# Substitutions in a minibinder against an NC10 kinase

The binder covered a surface made of a helical face, an exposed β-strand beside it, and a further patch of helix and loop. This surface belonged to 4-diphosphocytidyl-2-C-methyl-D-erythritol kinase from unclassified candidate division NC10. All structures and effects on binding were computed, not measured.

Target sequence: MDELVISSPAKINLFLEVVGRRPDGFHEIESVMQQVDLCDQVHLRRSPRDIRVSVAGAELPPGRGNLAYKAAALILETAGHRGGVHIHLEKRIPVAGGLGGGSSNAAAVLVGLNRLYDLGQSRETLYTLGAQLGSDVPFFLSDGLAVATGRGEVLIPLSPWPPQWLVLANPGVPISTAWAYREASSKLTDWQRRATIHTFIAGGRLAWPPTWAFNRLEAVVLPHRGEVRALKALLREGGGSPVLMSGSGASLFAVVPDAGIGHALAARAQASGAFAAAVTTLPHNPILTAMA

Starting minibinder, 81 residues: MSEREEMNEMIRIALDIAEKNPKYEPIVLAEPDRVIVLLLPKKPGNSLEKILEEAKEVVKEYPNVTASKKKIFIRIIVRPQ

Here is the predicted structure of the unmutated complex.
Amino acid sequence: MDELVISSPAKINLFLEVVGRRPDGFHEIESVMQQVDLCDQVHLRRSPRDIRVSVAGAELPPGRGNLAYKAAALILETAGHRGGVHIHLEKRIPVAGGLGGGSSNAAAVLVGLNRLYDLGQSRETLYTLGAQLGSDVPFFLSDGLAVATGRGEVLIPLSPWPPQWLVLANPGVPISTAWAYREASSKLTDWQRRATIHTFIAGGRLAWPPTWAFNRLEAVVLPHRGEVRALKALLREGGGSPVLMSGSGASLFAVVPDAGIGHALAARAQASGAFAAAVTTLPHNPILTAMA
Amino acid sequence: MSEREEMNEMIRIALDIAEKNPKYEPIVLAEPDRVIVLLLPKKPGNSLEKILEEAKEVVKEYPNVTASKKKIFIRIIVRPQ
């Protein structure tokens, strides 16, 4: 096997609460994360010695600054493997939009190289390498739906739904993740009324539609970003319920009842100048199918 | 105790163990019949042997919990009681 192609999914946060701030300055969260079928394509090809990264569809750091490069370097070094890899990323997931594309690509590289070179790294080893690369990377090594706590490193898989229709939209404005979390941590005194991890794991499959969905970061982002507020209103008026920001934004997701409403709503959001796509939730992680 | 109640108890134990090891990076993974805690060094100089010894002190008070050293992390397994 000289090459592999892996579908690398986006995620959304169906639930996100900021629990507090650690003494070391990192923020603790409680989140329900769901993979969705907006995917980058990660192409891996054997190389004699070098690691190279090329990117289409987005402007991202080339070479050593890319998380996909770091993932390749890390697993090849850990395995003691002398070969290299050429990585080509076809980006469709909006960059820095709260959808986790870079972390997903890193996970795809870890799994893909483990298979491409038959490196024999255990699932547990891949998780630990993922955690070194970024707090969201372990989620993309798990199934498509999980509770994530701490900084995102504690993962408990949940029972998935059959595929559910969503619209993803991004208004194209930058939002600093660090700023959003800092603002939320400094202003929140009302933690007691929100779910804890034990609430999400106590029952069976969580209810759909997710009337329990929530994002604490909206409280600090929406007052400062009229573009996000406007797109959220458009999605609600067009049939989305609920409509929420994913992560720190600026991406939003809208739950819709079927493909037809989803495609119509995506077209309306596109006509307003936003990125938008009708997608489904993924019951299973397409990255993990590369391990077969 | 039902399978769900057993799983919830194993997760509670795993989270307690992770919380009691704050100087390491924990990863908690739920499997059908066990919960795993992986402990990683936060700093390059942390010895896995020292992490293992500290983990063994924490886990010895829990029935059906074991800790072992792997190549780059400590693995703690929580099993049903």
């Amino acid at each position: 096997m000289d090459e592999l192609v892996i579908s690398s999914p986006a995620k959304i946060n169906l639930f996100l609460e900021v629990v507090g701030r650690r003494p070391d300055g990192f923020h603790e969260i409680e989140s329900v994360m769901q993979q969705v079928d907006l995917c980058d394509q990660v192409h891996l090809r054997r190389s004699p010695r070098d690691i190279r990264v090329s990117v289409a569809g987005a402007e991202l750091p080339p070479g050593r600054g890319n998380l996909a490069y770091k993932a390749a370097a890390l697993i090849l070094e850990t395995a003691g493997h002398r070969g290299g890899v050429h990585i080509h990323l076809e980006k469709r997931i909006p960059v820095a939009g709260g959808l986790g594309g870079g972390s997903s690509n890193a996970a795809a590289v870890l799994v893909g190289l483990n298979r491409l070179y038959d490196l024999g790294q255990s699932r547990e080893t891949l998780y630990t390498l993922g955690a070194q690369l970024g707090s969201d990377v372990p989620f993309f090594l798990s199934d498509g739906l999980a509770v994530a706590t701490g900084r995102g490193e504690v993962l408990i898989p949940l029972s998935p739904w059959p595929p559910q229709w969503l619209v993803l939209a991004n208004p194209g404005v930058p939002i600093s993740t660090a700023w959003a979390y800092r603002e939320a941590s400094s202003k929140l005194t009302d933690w007691q009324r929100r779910a804890t991890i034990h609430t999400f794991i106590a029952g069976g499959r969580l209810a759909w539609p997710p009337t329990w969905a929530f994002n604490r970061l909206e409280a600090v982002v929406l007052p400062h970003r009229g573009e996000v507020r406007a797109l959220k209103a458009l999605l609600r008026e067009g049939g989305g319920s609920p409509v929420l920001m994913s992560g720190s934004g600026a991406s939003l997701f809208a739950v819709v009842p079927d493909a037809g409403i989803g495609h119509a709503l995506a077209a309306r959001a596109q006509a307003s100048g936003a990125f938008a796509a009708a997608v489904t939730t993924l019951p299973h992680n397409p990255i993990l199918t590369a391990m077969a | 105790m039902s399978e769900r109640e057993e799983m919830n108890e194993m997760i509670r134990i795993a989270l307690d163990i992770a919380e009691k090891n704050p100087k390491y990076e924990p990863i908690v993974l739920a499997e059908p019949d066990r919960v795993i805690v992986l402990l990683l060094p936060k700093k390059p100089g942390n010895s896995l042997e020292k992490i293992l010894e500290e983990a063994k002190e924490v886990v010895k008070e829990y029935p059906n919990v074991t800790a072992s050293k792997k190549k780059i992390f400590i693995r703690i397994i929580v099993r049903p009681q």

At the start, the binder's first strand paired with the target strand at Leu155. Its second strand and a loop lay against the target helix bearing Glu124, Thr128 and Gln132, while its first helix reached target Ile156 and Ile201. Each variant was made from, and compared with, the working design, meaning the best design up to that point.

## 1. I11L

Predicted affinity rose with I11L, in the binder's first helix. Isoleucine had rested against target Ile156 and Ile201, whereas leucine kept only Ile156. Elsewhere, binder Leu15 and Leu29 gained contact with target Val154 and Leu155, respectively, and binder Val28 formed a backbone hydrogen bond with target Glu153. The benefit may have come from closer seating along the target strand. This variant became the working design.

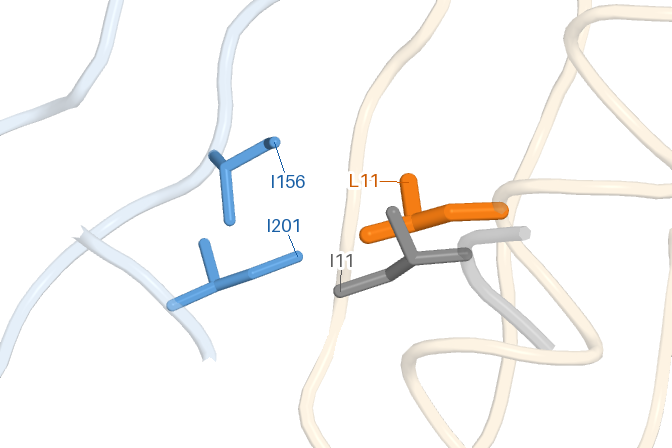
I11L beside target Ile156 and Ile201, with the old side chain in gray, the new one in orange and target residues in blue. Throughout, dashed lines are the polar contacts of just the one model drawn; the text follows the consensus of the predictions, so the two can differ.

## 2. K71N+F73N

The loop substitutions K71N+F73N were predicted to impair binding severely. Binder Lys71 had hydrogen-bonded to the backbone of target Thr78, and binder Phe73 had covered target Glu124, Thr125 and Thr128. The variant could not be placed reliably on the target. Asparagine has neither lysine's reach nor phenylalanine's broad nonpolar face, so either loss could have mattered.

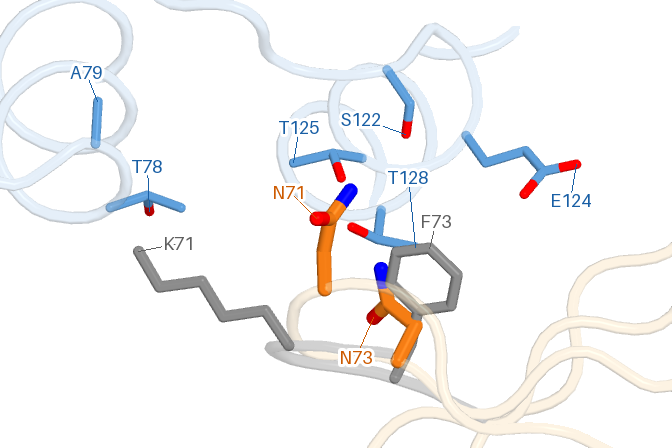
K71N+F73N laid onto the earlier design's pose, near target Thr78, Glu124, Thr125 and Thr128.

## 3. K42Y

With K42Y, in a binder loop, predicted affinity fell sharply. Lysine had only grazed target Asp24, yet the tyrosine variant had no dependable binding orientation. Losing a positive charge near an aspartate may have contributed, but so faint a contact did not explain so large an effect.

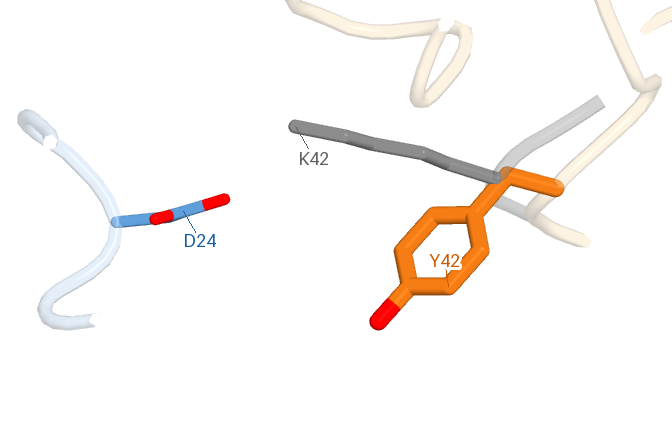
K42Y next to target Asp24.

## 4. I72L

Predicted affinity decreased with the loop substitution I72L. Binder Ile72 had nestled against target Leu129, while leucine only skimmed it and nearby Thr78, Thr125 and Thr128. The strand contacts gained with I11L also disappeared. Moving the side-chain branch point apparently loosened the local fit and shifted the binder.

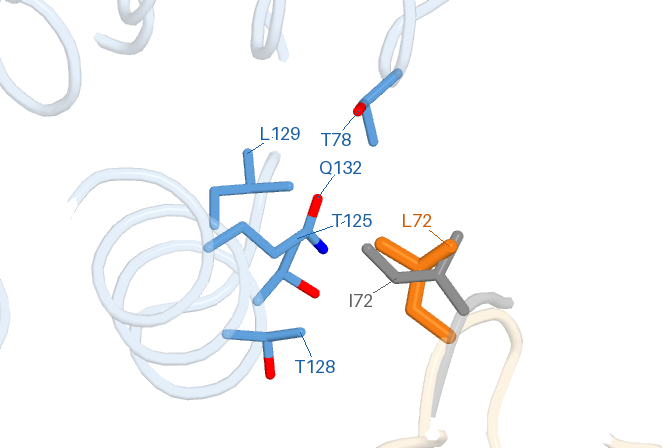
I72L among target Thr78, Thr125, Thr128 and Leu129.

## 5. F73H

F73H caused a large fall in predicted affinity. Binder Phe73 had lain across target Glu124, Thr125 and Thr128, and with histidine no well-defined complex emerged. A smaller, more polar ring was probably a poor cover for the threonine methyl groups and the glutamate's carbon chain.

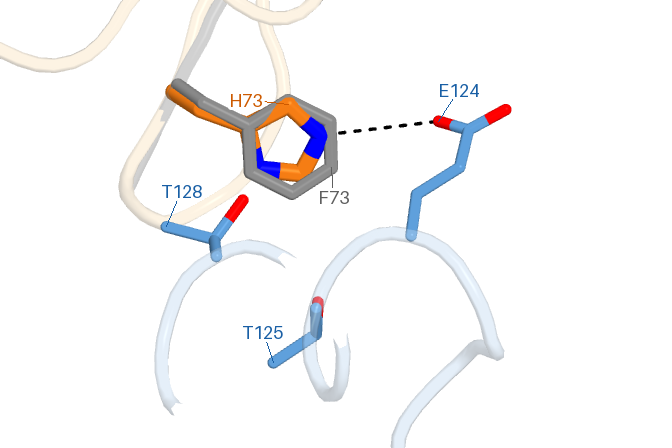
F73H facing target Glu124, Thr125 and Thr128.

## 6. V28Q

In the binder's first strand, V28Q was predicted to impair binding greatly. Valine had touched target Val154 while its backbone hydrogen-bonded to target Glu153 and Leu155. The glutamine variant's placement was uncertain, suggesting that a longer, polar side chain interfered with this close strand pairing.

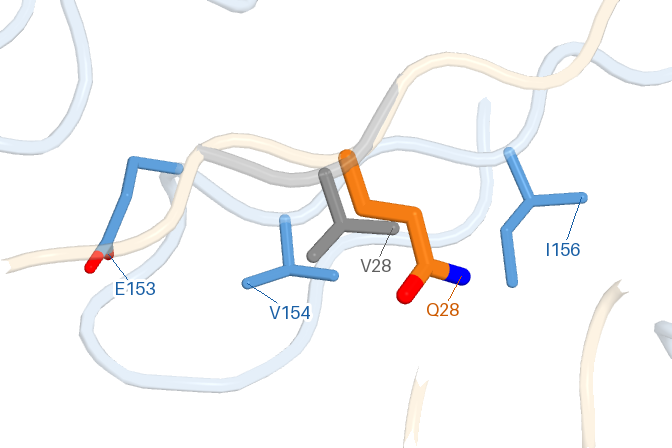
V28Q alongside target Glu153, Val154 and Ile156.

## 7. E25N

Predicted affinity increased with E25N, also in the first strand. Binder Glu25 had formed a salt bridge with target Arg151, which asparagine scarcely reached, so the contacts did not account for the gain. One possibility was that a neutral residue sat more comfortably near acidic target Asp24 and Glu153. E25N joined I11L in the working design.

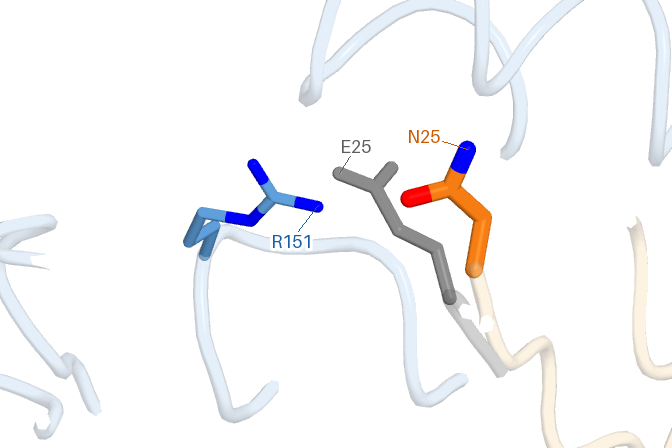
E25N near target Arg151.

## 8. F73L

Predicted affinity fell steeply with F73L. Without the binder's phenyl ring over target Glu124, Thr125 and Thr128, there was again no trustworthy bound arrangement. Together with the histidine result, this suggested that the site needed a side chain that was both flat and nonpolar.

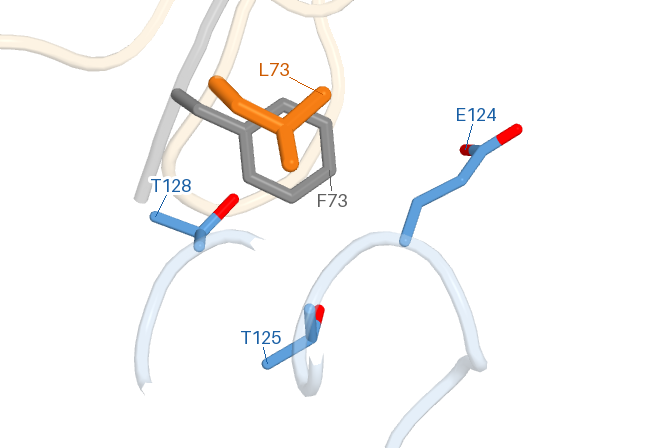
F73L opposite target Glu124, Thr125 and Thr128.

## 9. M7F

M7F, in the binder's first helix, left predicted affinity essentially unchanged. Methionine had made no persistent contact with the target, whereas phenylalanine reached target Ile156. The added hydrophobic contact brought no evident benefit, and the working design kept Met7.

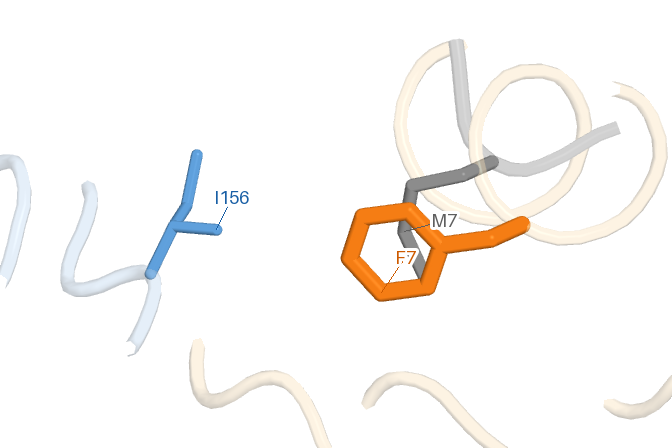
M7F beside target Ile156.

## 10. K71H

The loop substitution K71H sharply decreased predicted affinity. In this working design, binder Lys71 made only glancing contact with target Thr78, yet the histidine variant could not be positioned with confidence. Lysine's length or charge may have mattered, though the contacts left the cause unclear.

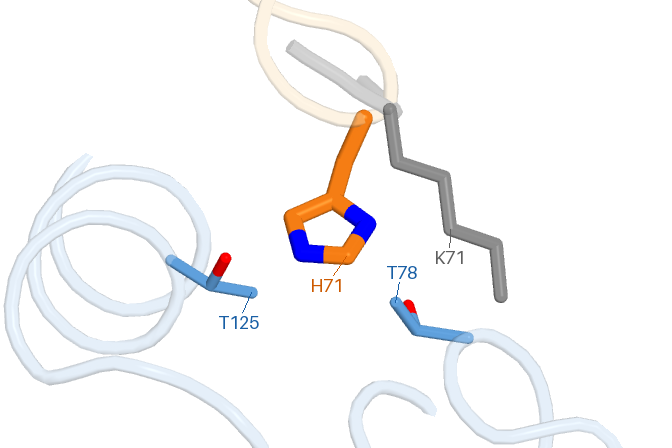
K71H superimposed on the earlier design's pose, with target Thr78 and Thr125.

## 11. L38I

L38I, in the binder's second strand, was predicted to impair binding severely. Leucine had leaned on target Glu124 and Thr128, and its isomer yielded no reliable complex. Because hydrophobicity hardly changed, shape was the likelier cause: isoleucine branches closer to the backbone and may have fitted poorly against the helix.

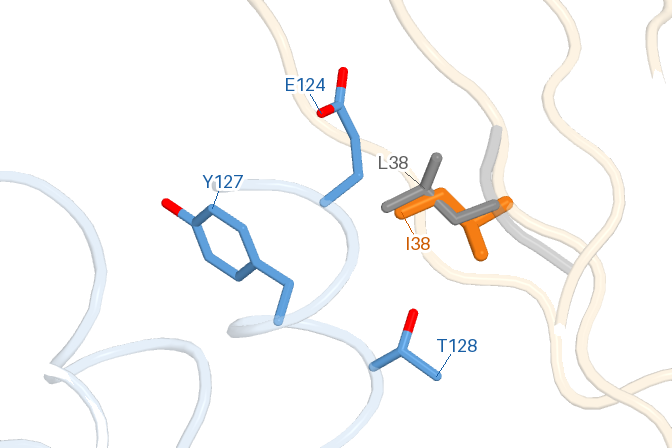
L38I against target Glu124, Tyr127 and Thr128.

## 12. V28R+L40Y

Predicted affinity fell with the strand substitutions V28R+L40Y. Binder Arg28 preserved valine's contact with target Val154 and its backbone bond to Leu155. Binder Tyr40 kept leucine's contacts with target Thr128 and Gln132 and added Ala131. Elsewhere, binder Ile72 gained contacts, while binder Leu38 lost target Thr128. A long, charged residue may have suited the paired strand poorly, but the two substitutions were not tested separately. Neither was kept.

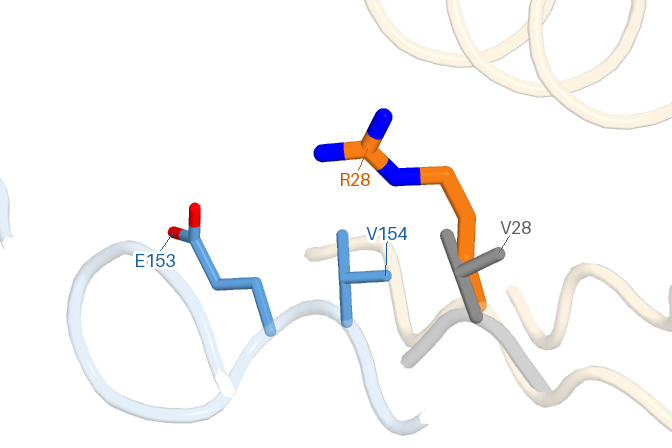
V28R with target Glu153 and Val154.

## 13. V28A

V28A was predicted to improve binding. Alanine still touched target Val154 and kept the backbone bond to Leu155, and it restored the bond to Glu153, which had lapsed in the working design. Neighbouring binder Ile27 traded target Ala131 for Pro138 and Glu153, and binder Arg75 settled against target Glu124. A smaller side chain plausibly let the strands approach more closely, consistent with the glutamine and arginine variants. V28A was carried forward.

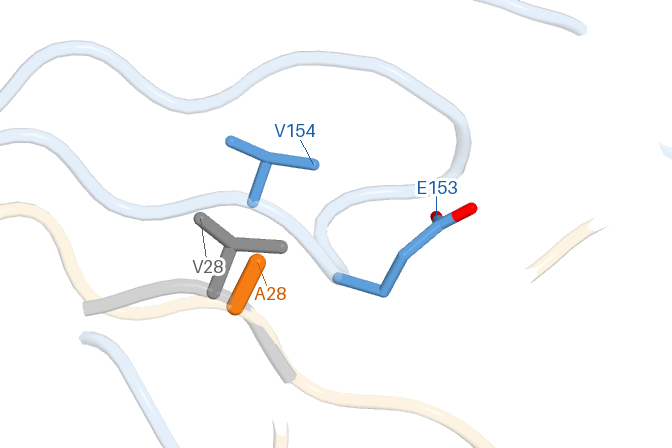
V28A beside target Glu153 and Val154.

## 14. M7F

Repeated on the design containing Ala28, M7F decreased predicted affinity. Binder Met7 had just brushed target Ile201, whereas phenylalanine pressed against both Ile156 and Ile201. The extra contact did not explain the loss, although the rigid ring may have hindered the binder's new seating. Met7 stayed.

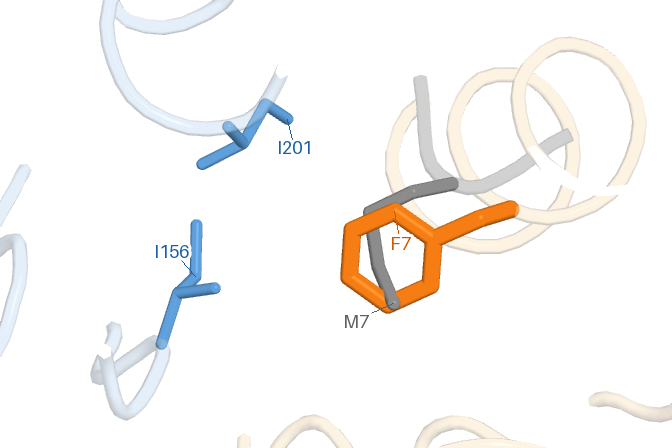
M7F near target Ile156 and Ile201.

## 15. E3K+A30L

A large decrease in predicted affinity followed E3K+A30L. Binder Glu3, in the first helix, had no lasting target contact. Binder Ala30, in the first strand, had made a backbone hydrogen bond to target Leu155 and sat against Ile156. No convincing bound structure emerged. Crowding of the paired strands by leucine seemed plausible, but an effect of the charge reversal could not be excluded.

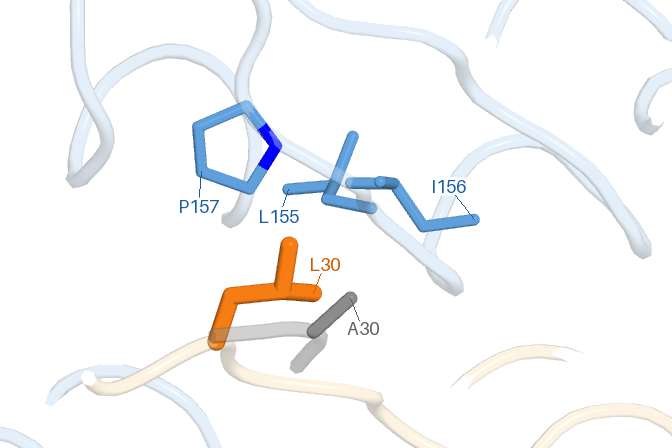
A30L alongside target Leu155, Ile156 and Pro157.

## 16. I27F+L40W

Predicted affinity rose with I27F+L40W, in the binder's first and second strands. Phe27 retained isoleucine's contacts with target Tyr127, Pro138, Glu153 and Leu155. Binder Trp40 kept target Thr128 and Gln132 and extended to Ala131. Binder Leu29 and Ile72 gained target Pro157 and Leu129, respectively, and binder Lys71 regained its bond to target Thr78, while binder Leu38 lost target Thr128. The larger rings probably filled the space along the helix and strand more fully, though neither could be credited alone. Both were kept.

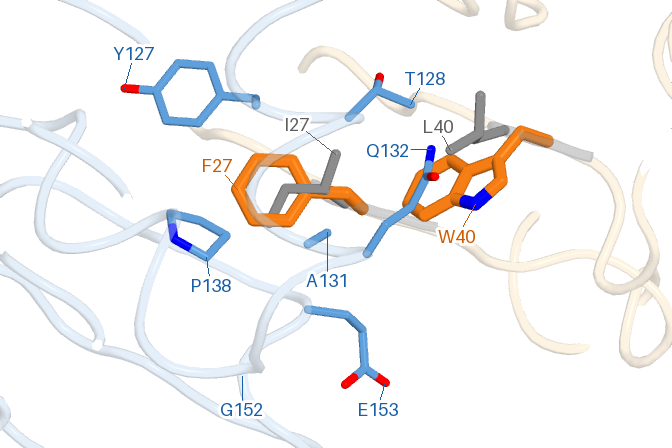
I27F+L40W among target Tyr127, Thr128, Ala131, Gln132, Pro138 and Glu153.

## The final design and what the target favored

The best design carried I11L+E25N+I27F+V28A+L40W. Its predicted affinity was far higher than that of the starting design, and its interface was modelled with confidence.

Final sequence: MSEREEMNEMLRIALDIAEKNPKYNPFALAEPDRVIVLLWPKKPGNSLEKILEEAKEVVKEYPNVTASKKKIFIRIIVRPQ

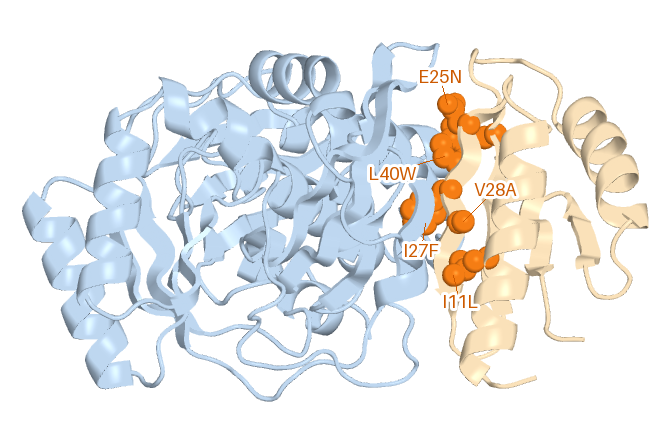
The final complex, with the target in pale blue, the binder in pale orange and side chains that differ from the start as orange spheres.

Along the target strand from Glu153 to Pro157, the predictions favored backbone pairing through small residues, with alanine at binder positions 28 and 30. They also favored leucine at binder position 11, against target Ile156, and neutral asparagine at position 25, even at the cost of a salt bridge.

On the target's helical face, they favored nonpolar side chains of particular shapes: binder Phe73, Leu38 and Ile72, plus Phe27 and Trp40 as a pair. Binder Lys71 and Arg75 supplied polar links to target Thr78 and Glu124, although Arg75 was never varied.

The predictions argued against long side chains at binder position 28 and possibly 30, smaller replacements for Phe73, and exchanging leucine and isoleucine at 38 or 72. They also disfavored the replacements tried for Lys42 and Lys71, and gave no support to phenylalanine at position 7 despite its added contact.